The binder covers a mostly helical face of a bacterial DnaJ domain-containing protein, along with an adjoining loop. Lysines and arginines crowd one side of this surface, while aromatic, aliphatic and a few acidic side chains fill out the rest. Every structure and outcome here comes from prediction, and binding has not been measured.

Target sequence: MDKFEMIDKARKILGLGEETNREEIKEKYRELMKKYHPDKTSDNQEYLEKAKNINWAYSVITSYCDEYKFSFSREDIERMNPELKLNRQFGDDWLLK

The starting binder is an antibody Fv: VH: EVQLVESGGGLVKPGGSLRLSCAASGFTFSDYWMNWVRQAPGKGLEWVGRILHGSDDAPTDYAAPVKGRFTISRDDSKNTLYLQMNSLKSEDTAVYYCTTNDEVTDDDDLFYYWGQGTLVTVSS VL: QSVLTQPPSVSGAPGQRVTISCTGSSSDFGDLQKFYWYQQLPGTAPKLIIYGNYKRPSGVPDRFSASKSGPSASLAITGLQAEDEADYYCQSTDLEENLGLVFGTGTKVTVL

Co-folded model of the target and the binder:
């Protein structure tokens, strides 16, 4: 299983969309751990396996997030904040500053 | 500031029972997974168990040596964690710590805040 | 049942580097297993010094560092100081056996 397939599988196990944040990831993880805790069913083995898969998925996703390399280049900052590019190209008066 | 204060430790005979309490303050107790960790005199740290967040019927996990004998519970209205210990054995002699994570590390599987501990001695 | 094995003791002179190993059982989660490290000074509760394999909480000096390779983790203390004399524990999750957490066997660091 390549790295994309592993991350994609983990994302789906946690019920995450393709874009999310750390708070939503943790909230989904905690929700699933409560839902599939072995104490919530008489078939403890099935839910234990689901809870183990949820833990695996959380480890995959959080490791991806922790290792993510942020870029602070002008190009990347302006891509995420297009008003900065418009202000630089047309001056501060364009943005009514 | 976060505070965790354990109480209820003492001397108990084998086969007896004891209930520990941990009073919590300085954070939203109901949002946190809470843990018990113990340390026998002169020995290493041993995780005892945990209770997940939420009000009623919060799930619990236990280390094998205590499963079936110890019960963790919480009362979110009193910001208090409990450890009910039954069928106590000499190997349960330890300082018992209540512990939890913090908001900054944002990781339920670590122990950031610790109480001072309470000593439980199981002896004839 | 998972076991995290550490050497019982390591020692070093002031200013030197010491390392503490922490080895877990092999698992499907080997590369994804996360390790945490705690310092326990005599007569005190433990203190978290490393989380998420290598991250330091605020206030922990950068002379403490950690790394991992599969099921093995290592804590390094550089510029060893007298106040570093303490017991050190690794900790991880038991992703294979149950939903529990597990501490290492502990290592006493002695400053010569």
């Amino acid at each position: 299983m390549d790295k994309f397939e592993m991350i994609d599988k983990a994302r789906k196990i946690l019920g995450l969309g393709e874009e999310t944040n750390r708070e939503e990831i943790k909230e989904k993880y905690r929700e699933l751990m409560k839902k599939y805790h072995p104490d919530k069913t008489s078939d403890n083995q099935e839910y234990l396996e689901k809870a183990k898969n949820i833990n695996w998925a959380y480890s995959v996703i959080t490791s991806y997030c922790d290792e993510y390399k942020f870029s602070f280049s002008r190009e990347d900052i302006e891509r995420m904040n297009p008003e900065l590019k418009l202000n630089r190209q047309f001056g501060d008066d364009w943005l009514l500053k | 500031e976060v505070q965790l204060v354990e109480s209820g430790g003492g001397l108990v005979k084998p086969g007896g029972s004891l209930r520990l309490s941990c009073a919590a303050s300085g954070f939203t107790f109901s949002d946190y997974w809470m843990n018990w960790v113990r340390q026998a005199p002169g020995k290493g740290l041993e995780w005892v168990g945990r209770i997940l967040h939420g009000s009623d019927d919060a799930p619990t996990d236990y280390a094998a040596p205590v499963k079936g004998r110890f019960t963790i519970s919480r009362d979110d209205s009193k910001n208090t964690l409990y450890l009910q210990m039954n069928s106590l054995k000499s190997e349960d002699t330890a300082v018992y710590y209540c512990t939890t994570n913090d908001e900054v590390t944002d990781d339920d599987d670590l122990f950031y805040y610790w109480g001072q501990g309470t000593l439980v001695t199981v002896s004839s | 049942q998972s076991v995290l094995t550490q050497p019982p003791s390591v020692s070093g002179a002031p200013g030197q580097r010491v390392t503490i190993s922490c080895t877990g059982s092999s698992s499907d989660f080997g590369d994804l297993q996360k390790f945490y490290w705690y310092q326990q000074l005599p007569g005190t509760a433990p203190k978290l010094i490393i989380y998420g394999n290598y991250k330091r909480p605020s206030g922990v000096p950068d002379r403490f560092s950690a790394s991992k390779s599969g099921p093995s983790a290592s804590l390094a203390i550089t510029g060893l100081q007298a106040e570093d004399e303490a017991d050190y524990y690794c900790q991880s999750t038991d992703l294979e056996e149950n939903l529990g957490l597990v501490f290492g066997t502990g290592t006493k660091v002695t400053v010569l």

Heavy- and light-chain residues carry the prefixes H: and L:, and target residues have none. Numbering runs sequentially along each chain. Each variant is made from, and compared with, the parent, meaning the best design so far.

## Across both chains

How does H:D31E + H:L52V + L:L95Y fare? In the parent, H:D31 makes a backbone hydrogen bond to R30, H:L52 rests against M33 and K34, and L:L95 grazes K52 and N55.

The variant underperforms in silico. It has no reliable placement on the target, so its contacts cannot be read. Valine may be too short to reach M33, but no mutation can be singled out.

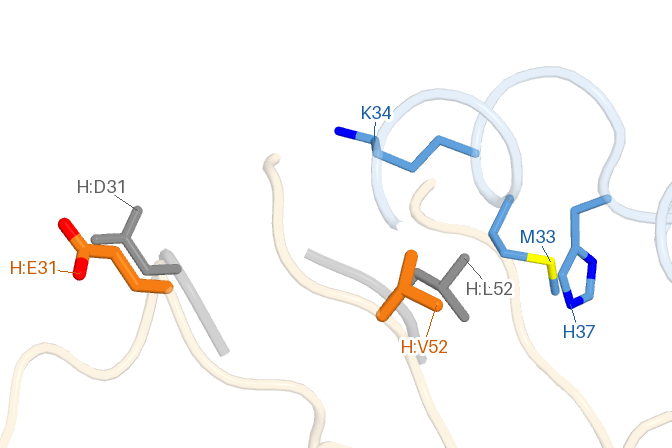
H:L52V and H:D31E near M33, K34 and H37, with old side chains gray, new ones orange and target residues blue. Only one of the repeated predictions is pictured each time, with dashes for its possible hydrogen bonds; the text counts only contacts that most of the models share.

## Beside K40

What happens with H:D57Y, at a CDR-H2 aspartate that forms a backbone hydrogen bond with K40?

The mutation is predicted to destabilize the complex severely, leaving the docking uncertain. Tyrosine retains the backbone atoms, so the cause may be its bulk or the loss of negative charge near a lysine.

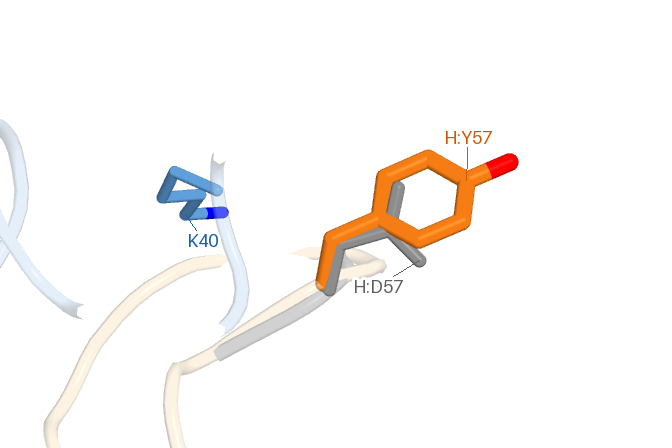
H:D57Y near K40, with the variant overlaid on the parent's pose.

## Between R30 and K34

H:H53 in CDR-H2 lies against R30 and K34, with a backbone hydrogen bond to the latter. What does H:H53F do?

It is far inferior by the score, and no dependable binding mode emerges. A larger, wholly nonpolar ring probably sits poorly between these charged side chains.

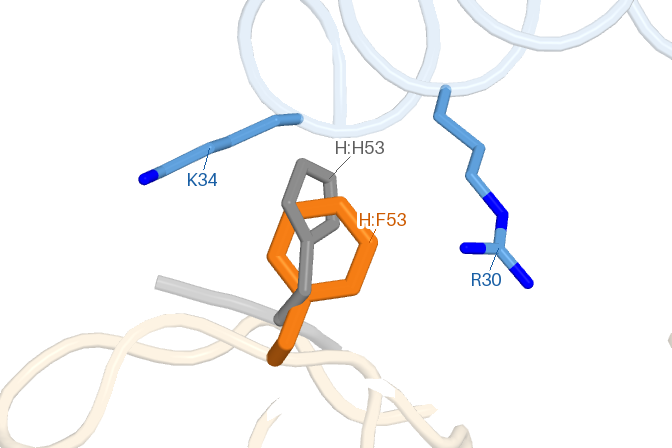
H:H53F beside R30 and K34.

## Tyrosine in CDR-H1

How does H:D31Y compare, given the aspartate's backbone hydrogen bond to R30?

The prediction is that it is highly damaging, with the Fv finding no settled position. The backbone contact does not explain this, though a short acid may suit the basic surroundings better than a ring.

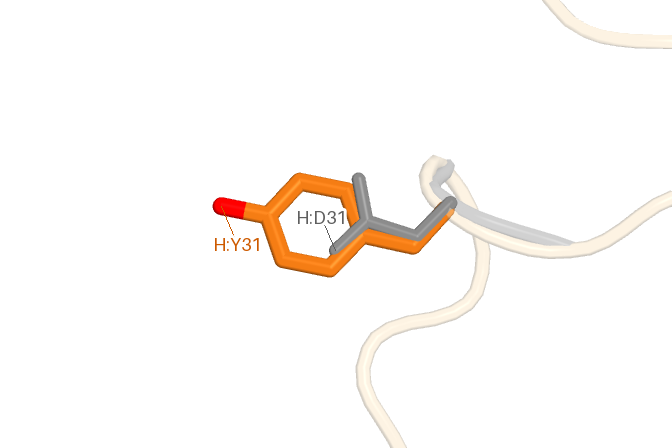
H:D31Y, with the variant overlaid on the parent's pose.

## Light-chain arginines

What comes of L:Q33R + L:L99R? L:Q33 has no lasting target contact, while L:L99 in CDR-L3 nestles against P38, L48 and A51.

The pair is predicted to stabilize the complex and becomes the parent. L:R99 keeps the leucine's partners, adds packing against M33 and H37, and hydrogen-bonds to the backbone of M33 and Y36. L:R33 only brushes S59. Elsewhere, H:D109 gains contacts with Y29 and Y58, while a few around CDR-H2 lapse. Arginine's greasy stem and hydrogen-bonding tip make L:R99 the likelier contributor, although it is not tested alone.

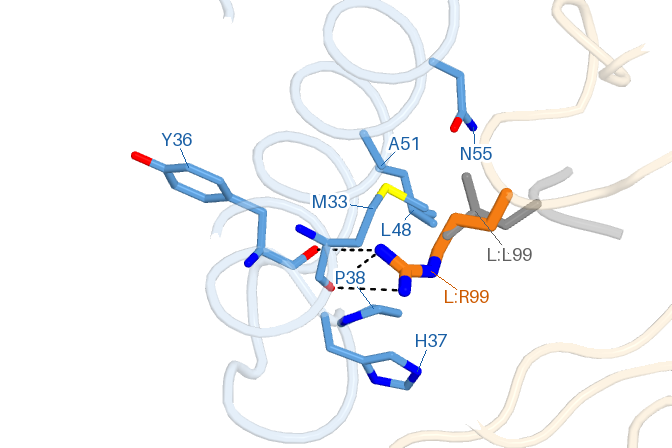
L:L99R among M33, Y36, H37, P38, L48 and A51.

## Glutamate in CDR-L3

L:N98 makes only glancing contact with K52 and N55. What is the effect of L:N98E?

The variant badly underperforms in silico and cannot be placed with confidence. Despite the nearby lysine, a carboxylate here may lose water without finding a good partner.

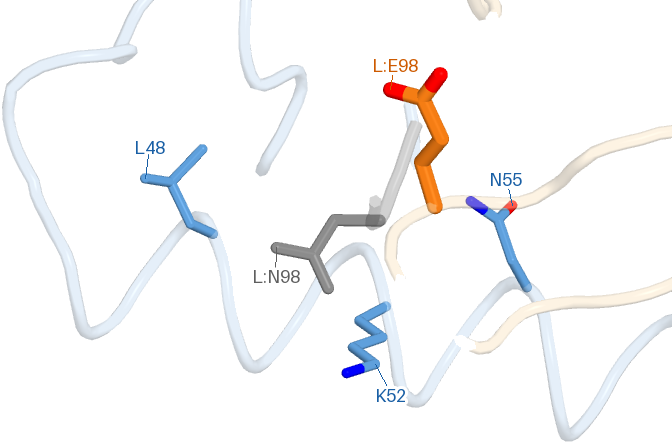
L:N98E near L48, K52 and N55.

## Near K26 and D66

How does H:D106E + L:G52D do, when H:D106 in CDR-H3 forms a salt bridge with K26 and L:G52 in CDR-L2 just reaches D66?

It is inferior by the score. H:E106 loses the bridge and merely skims R22, K26 and Y58, while L:D52 puts negative charge beside D66. H:D109 also loses its contacts. Either the broken bridge or the repulsion could be responsible.

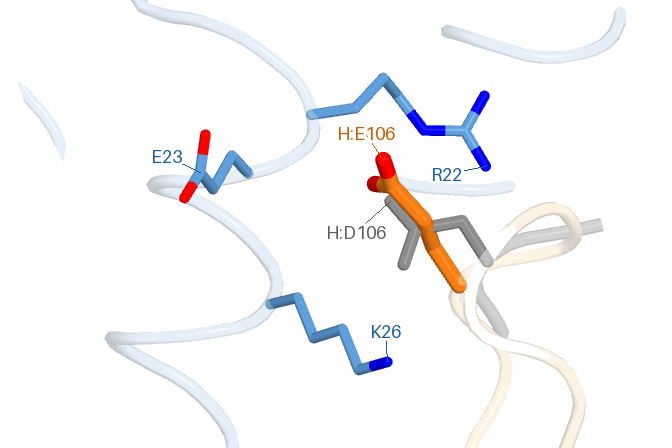
H:D106E near R22, E23 and K26.

## Heavy-chain packing

H:W33 in CDR-H1 lies across Y29, R30 and M33, and H:P59 in CDR-H2 meets K34 and H37. What follows from H:W33V + H:P59R?

Together they are predicted to be very damaging, and the binding mode is unresolved. Valine cannot cover the area of a tryptophan, and arginine trades a rigid proline for positive charge near K34. Either may matter.

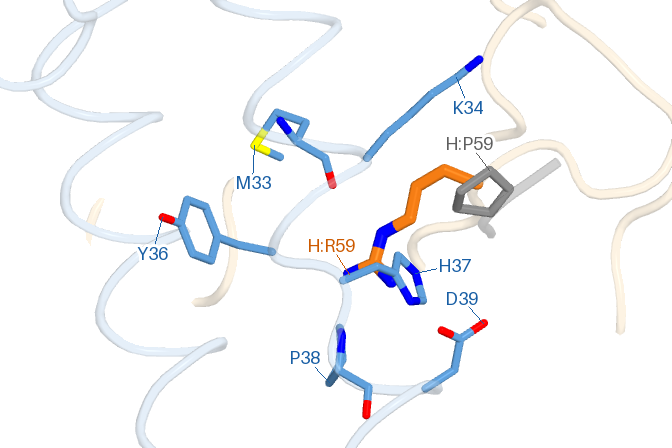
H:P59R near M33, K34, H37 and P38, with the variant overlaid on the parent's pose.

## CDR-H2 with CDR-L1

What about H:L52Y + L:K34S? H:L52 leans on the target's K34. L:K34, though close to R22, forms a salt bridge with D66, hydrogen-bonds to S59 and T62, and lies along T62 and S63.

This variant falls far below the parent in silico, with no trustworthy pose. Serine lacks the reach and charge to pair with D66, and tyrosine may crowd the leucine's site, but their effects are not separated.

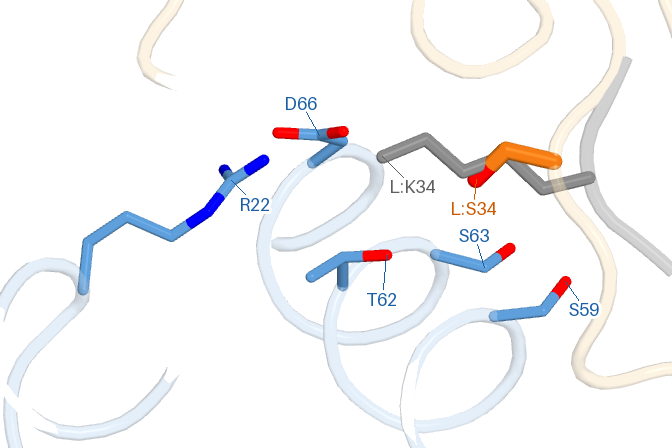
L:K34S near R22, S59, T62, S63 and D66, with the variant overlaid on the parent's pose.

## Aspartate in CDR-L3

How does L:N98D fare at the asparagine that lightly touches K52 and N55?

It too is predicted to destabilize the complex greatly, and its placement is unclear. Aspartate is nearly the same size as asparagine, so this result and L:N98E together suggest that negative charge is the problem.

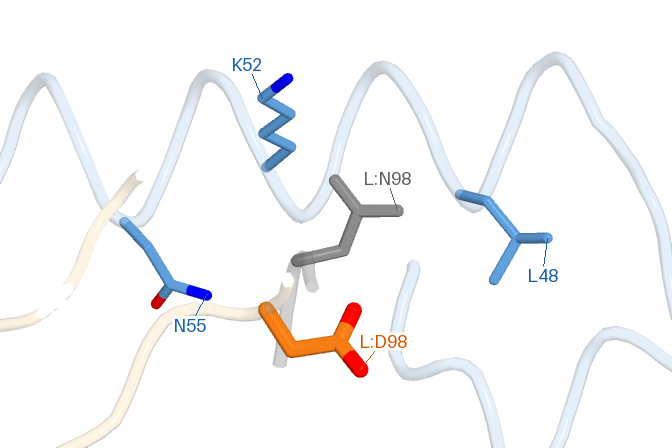
L:N98D near L48, K52 and N55.

## Tyrosine at H:53

H:H53 now rests on R30 and keeps its backbone hydrogen bond to K34. What does H:H53Y bring?

By the score it is much inferior, and no convincing complex forms. The hydroxyl does not rescue a phenyl ring, which suggests that bulk is part of the trouble here.

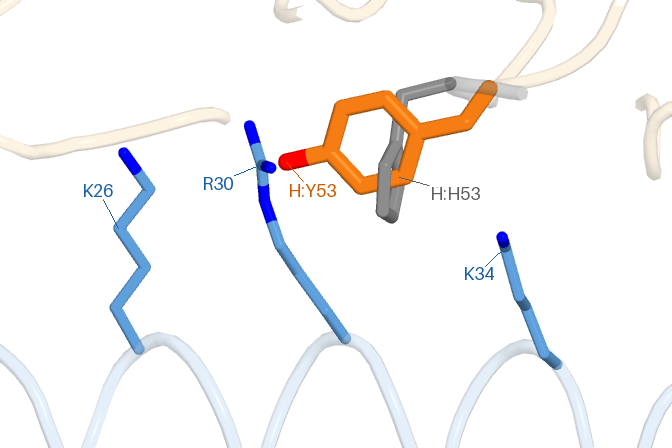
H:H53Y near K26, R30 and K34, with the variant overlaid on the parent's pose.

## Tryptophan at H:52

What results from H:L52W, where the leucine sits against K34?

The mutation is predicted to be severely damaging and leaves the pose in doubt. The indole is probably too large. Setbacks in the variants carrying valine or tyrosine are also consistent with a leucine-sized space.

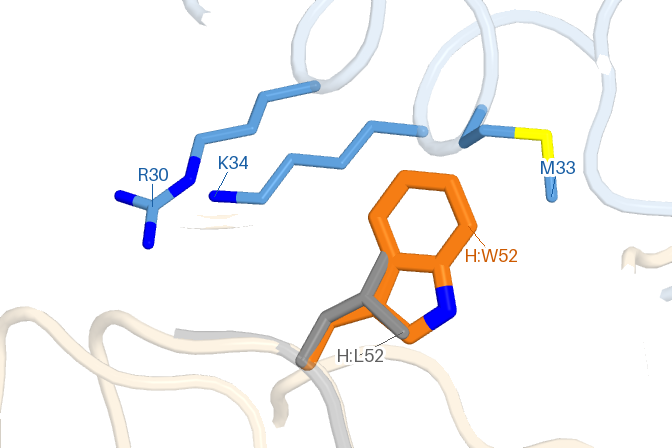
H:L52W near R30, M33 and K34, with the variant overlaid on the parent's pose.

## Near W56 and D66

L:F29 in CDR-L1 contacts W56, and L:G52 sits at the fringe of D66. How does L:F29Y + L:G52R compare?

The pair is predicted to be tolerated, about level with the parent, which stays. L:Y29 still meets W56. L:R52 forms a salt bridge with D66 but approaches the like-charged R22. H:D106 gains packing on K26, while H:D109 loses its contacts, so gains and losses may cancel.

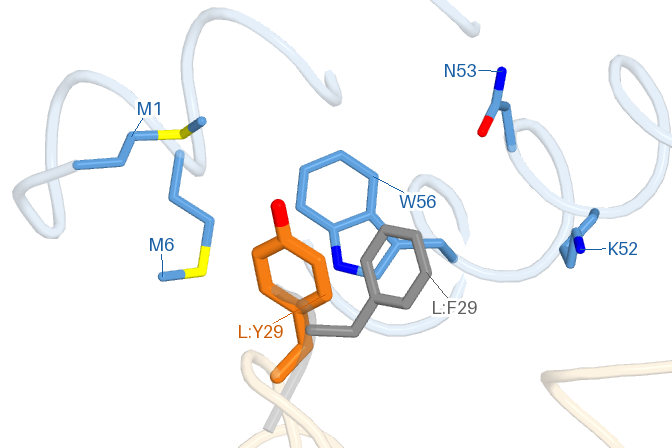
L:F29Y near M6, K52, N53 and W56.

## Valine in CDR-H3

What does H:D109V do to a design in which that aspartate hydrogen-bonds to Y29 and lies against Y29 and Y58?

It underperforms by a wide margin in silico, with no clear docking. Valine cannot accept the hydrogen bond, and its branched shape may also disturb the loop.

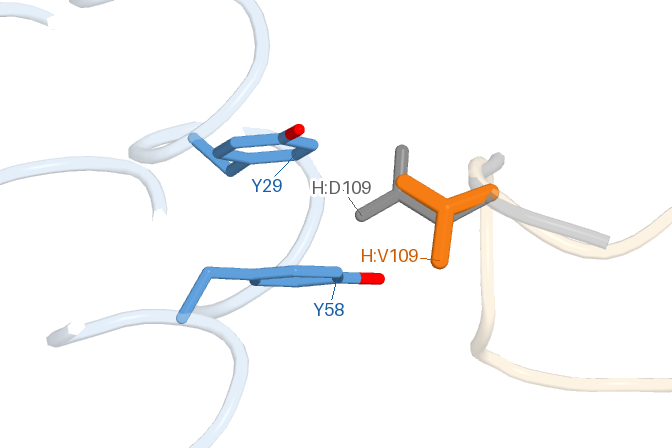
H:D109V near Y29 and Y58, with the variant overlaid on the parent's pose.

## Tyrosine in CDR-L1

How does L:F29Y behave by itself, at the phenylalanine touching W56?

It outperforms the parent in silico and is carried forward. L:Y29 keeps W56, gains a backbone hydrogen bond with it, reaches M6 and hydrogen-bonds to K9. The hydroxyl plausibly adds a polar anchor without sacrificing aromatic packing. L:G52R therefore seems to have offset this benefit earlier.

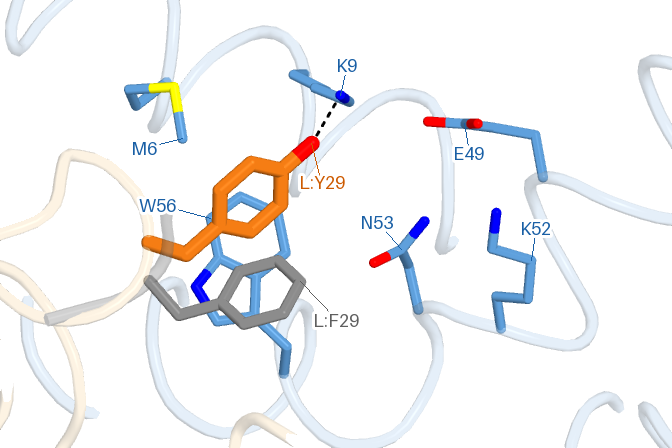
L:F29Y near M6, K9 and W56.

## At the target's N-terminus

L:D28 in CDR-L1 hydrogen-bonds to the backbone of M1 and touches M6. What happens with L:D28T?

The complex is predicted to be strongly destabilized. L:T28 makes no persistent contact, the binder shifts, and H:D107 and H:D109 lose their hydrogen bonds to Y58 and Y29. The aspartate may help hold the loop, and thus the Fv, in position.

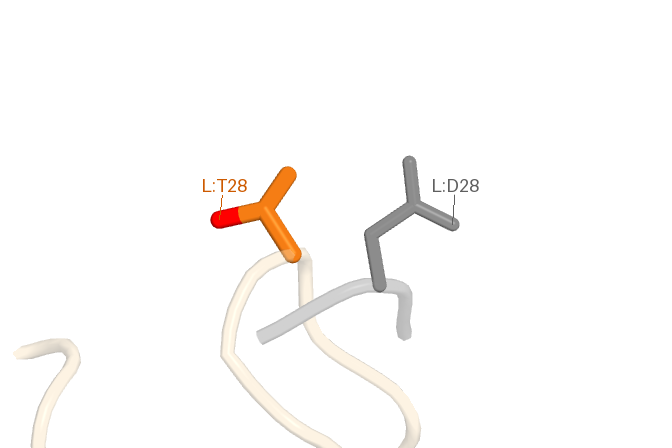
L:D28T, with the parent overlaid on the new pose.

## Across three loops

What comes of H:D109Y + L:Y29R + L:L101F? H:D109 engages Y29 and Y58, L:Y29 engages M6, K9 and W56, and L:L101 grazes N55.

The combination is markedly inferior by the score. H:Y109 lies against Y58 and S59 but loses Y29. L:R29 keeps W56 and hydrogen-bonds to N53, giving up M6 and K9, while L:F101 has no stable contact. H:D108 gains a salt bridge with K26, apparently too little to compensate. No single mutation can be blamed.

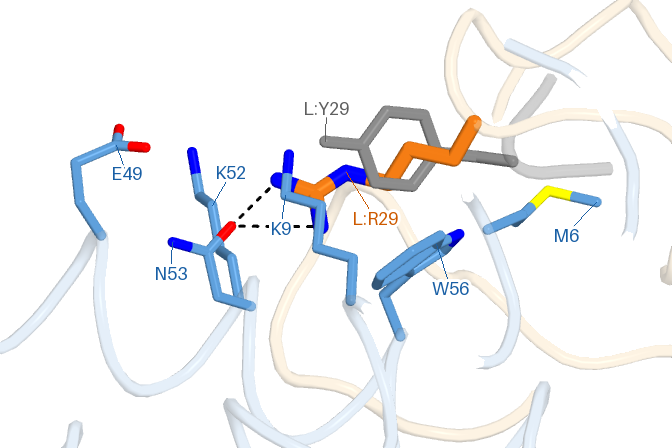
L:Y29R near M6, K9, N53 and W56.

## Polar and aliphatic swaps

How does H:H53D + L:L32V + L:N98L fare? H:H53 lies against R30 and K34, with a backbone hydrogen bond to K34. L:L32 touches K3, M6 and V60, and L:N98 rests on K52.

The set is predicted to be advantageous and becomes the parent. In a shifted pose, H:D53 forms salt bridges with R30 and K34 and keeps the backbone bond. L:V32 settles against W56 and V60, and L:L98 keeps K52 while adding a backbone hydrogen bond to N55. H:D107 loses its bond to Y58, and H:D109 its contacts with Y29. A small acid between basic residues is a plausible gain, but the credit belongs to the set.

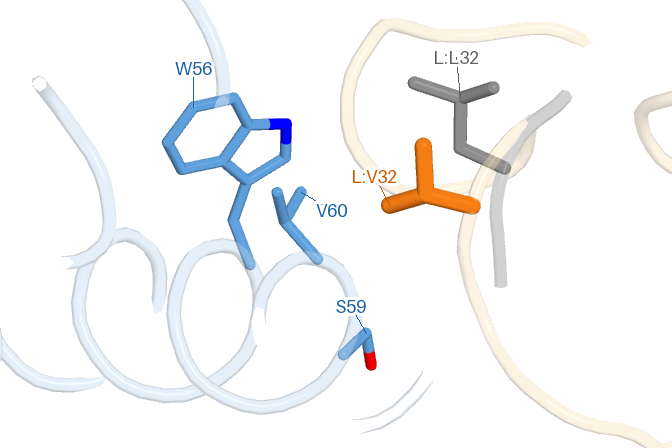
L:L32V near W56, S59 and V60, with the parent overlaid on the new pose.

## What does this target want from a binder?

The best design carries H:H53D + L:F29Y + L:L32V + L:Q33R + L:N98L + L:L99R. It is far superior to the start by the score, although its predicted interface is only moderately confident.

Final sequence: VH: EVQLVESGGGLVKPGGSLRLSCAASGFTFSDYWMNWVRQAPGKGLEWVGRILDGSDDAPTDYAAPVKGRFTISRDDSKNTLYLQMNSLKSEDTAVYYCTTNDEVTDDDDLFYYWGQGTLVTVSS VL: QSVLTQPPSVSGAPGQRVTISCTGSSSDYGDVRKFYWYQQLPGTAPKLIIYGNYKRPSGVPDRFSASKSGPSASLAITGLQAEDEADYYCQSTDLEELRGLVFGTGTKVTVL

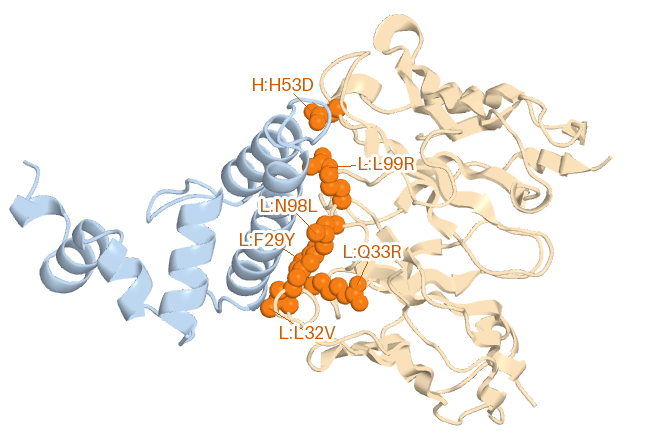
The final complex, with the target pale blue, the binder pale orange and side chains that differ from the start as orange spheres.

The predictions favor short acids facing the basic patch of K26, R30 and K34, supplied by H:D53, H:D106 and H:D108. Beside them, H:W33 and H:L52 provide nonpolar cover for M33. The hollow around H37, P38, L48 and A51 suits L:R99, which both packs and hydrogen-bonds to target backbone.

Around W56 and V60, the models favor an aromatic L:Y29 and an aliphatic L:V32, with an uncharged L:L98 against K52. D66 is paired with L:K34 and L:K55. Of the adopted mutations, only L:F29Y shows its benefit in isolation.

The predictions argue against larger aromatic side chains at H:31, H:52, H:53 and H:57, and against acids at L:98, even with a lysine nearby. They also favor keeping the aspartates at L:28 and H:109, although neither is a main contact in the final pose.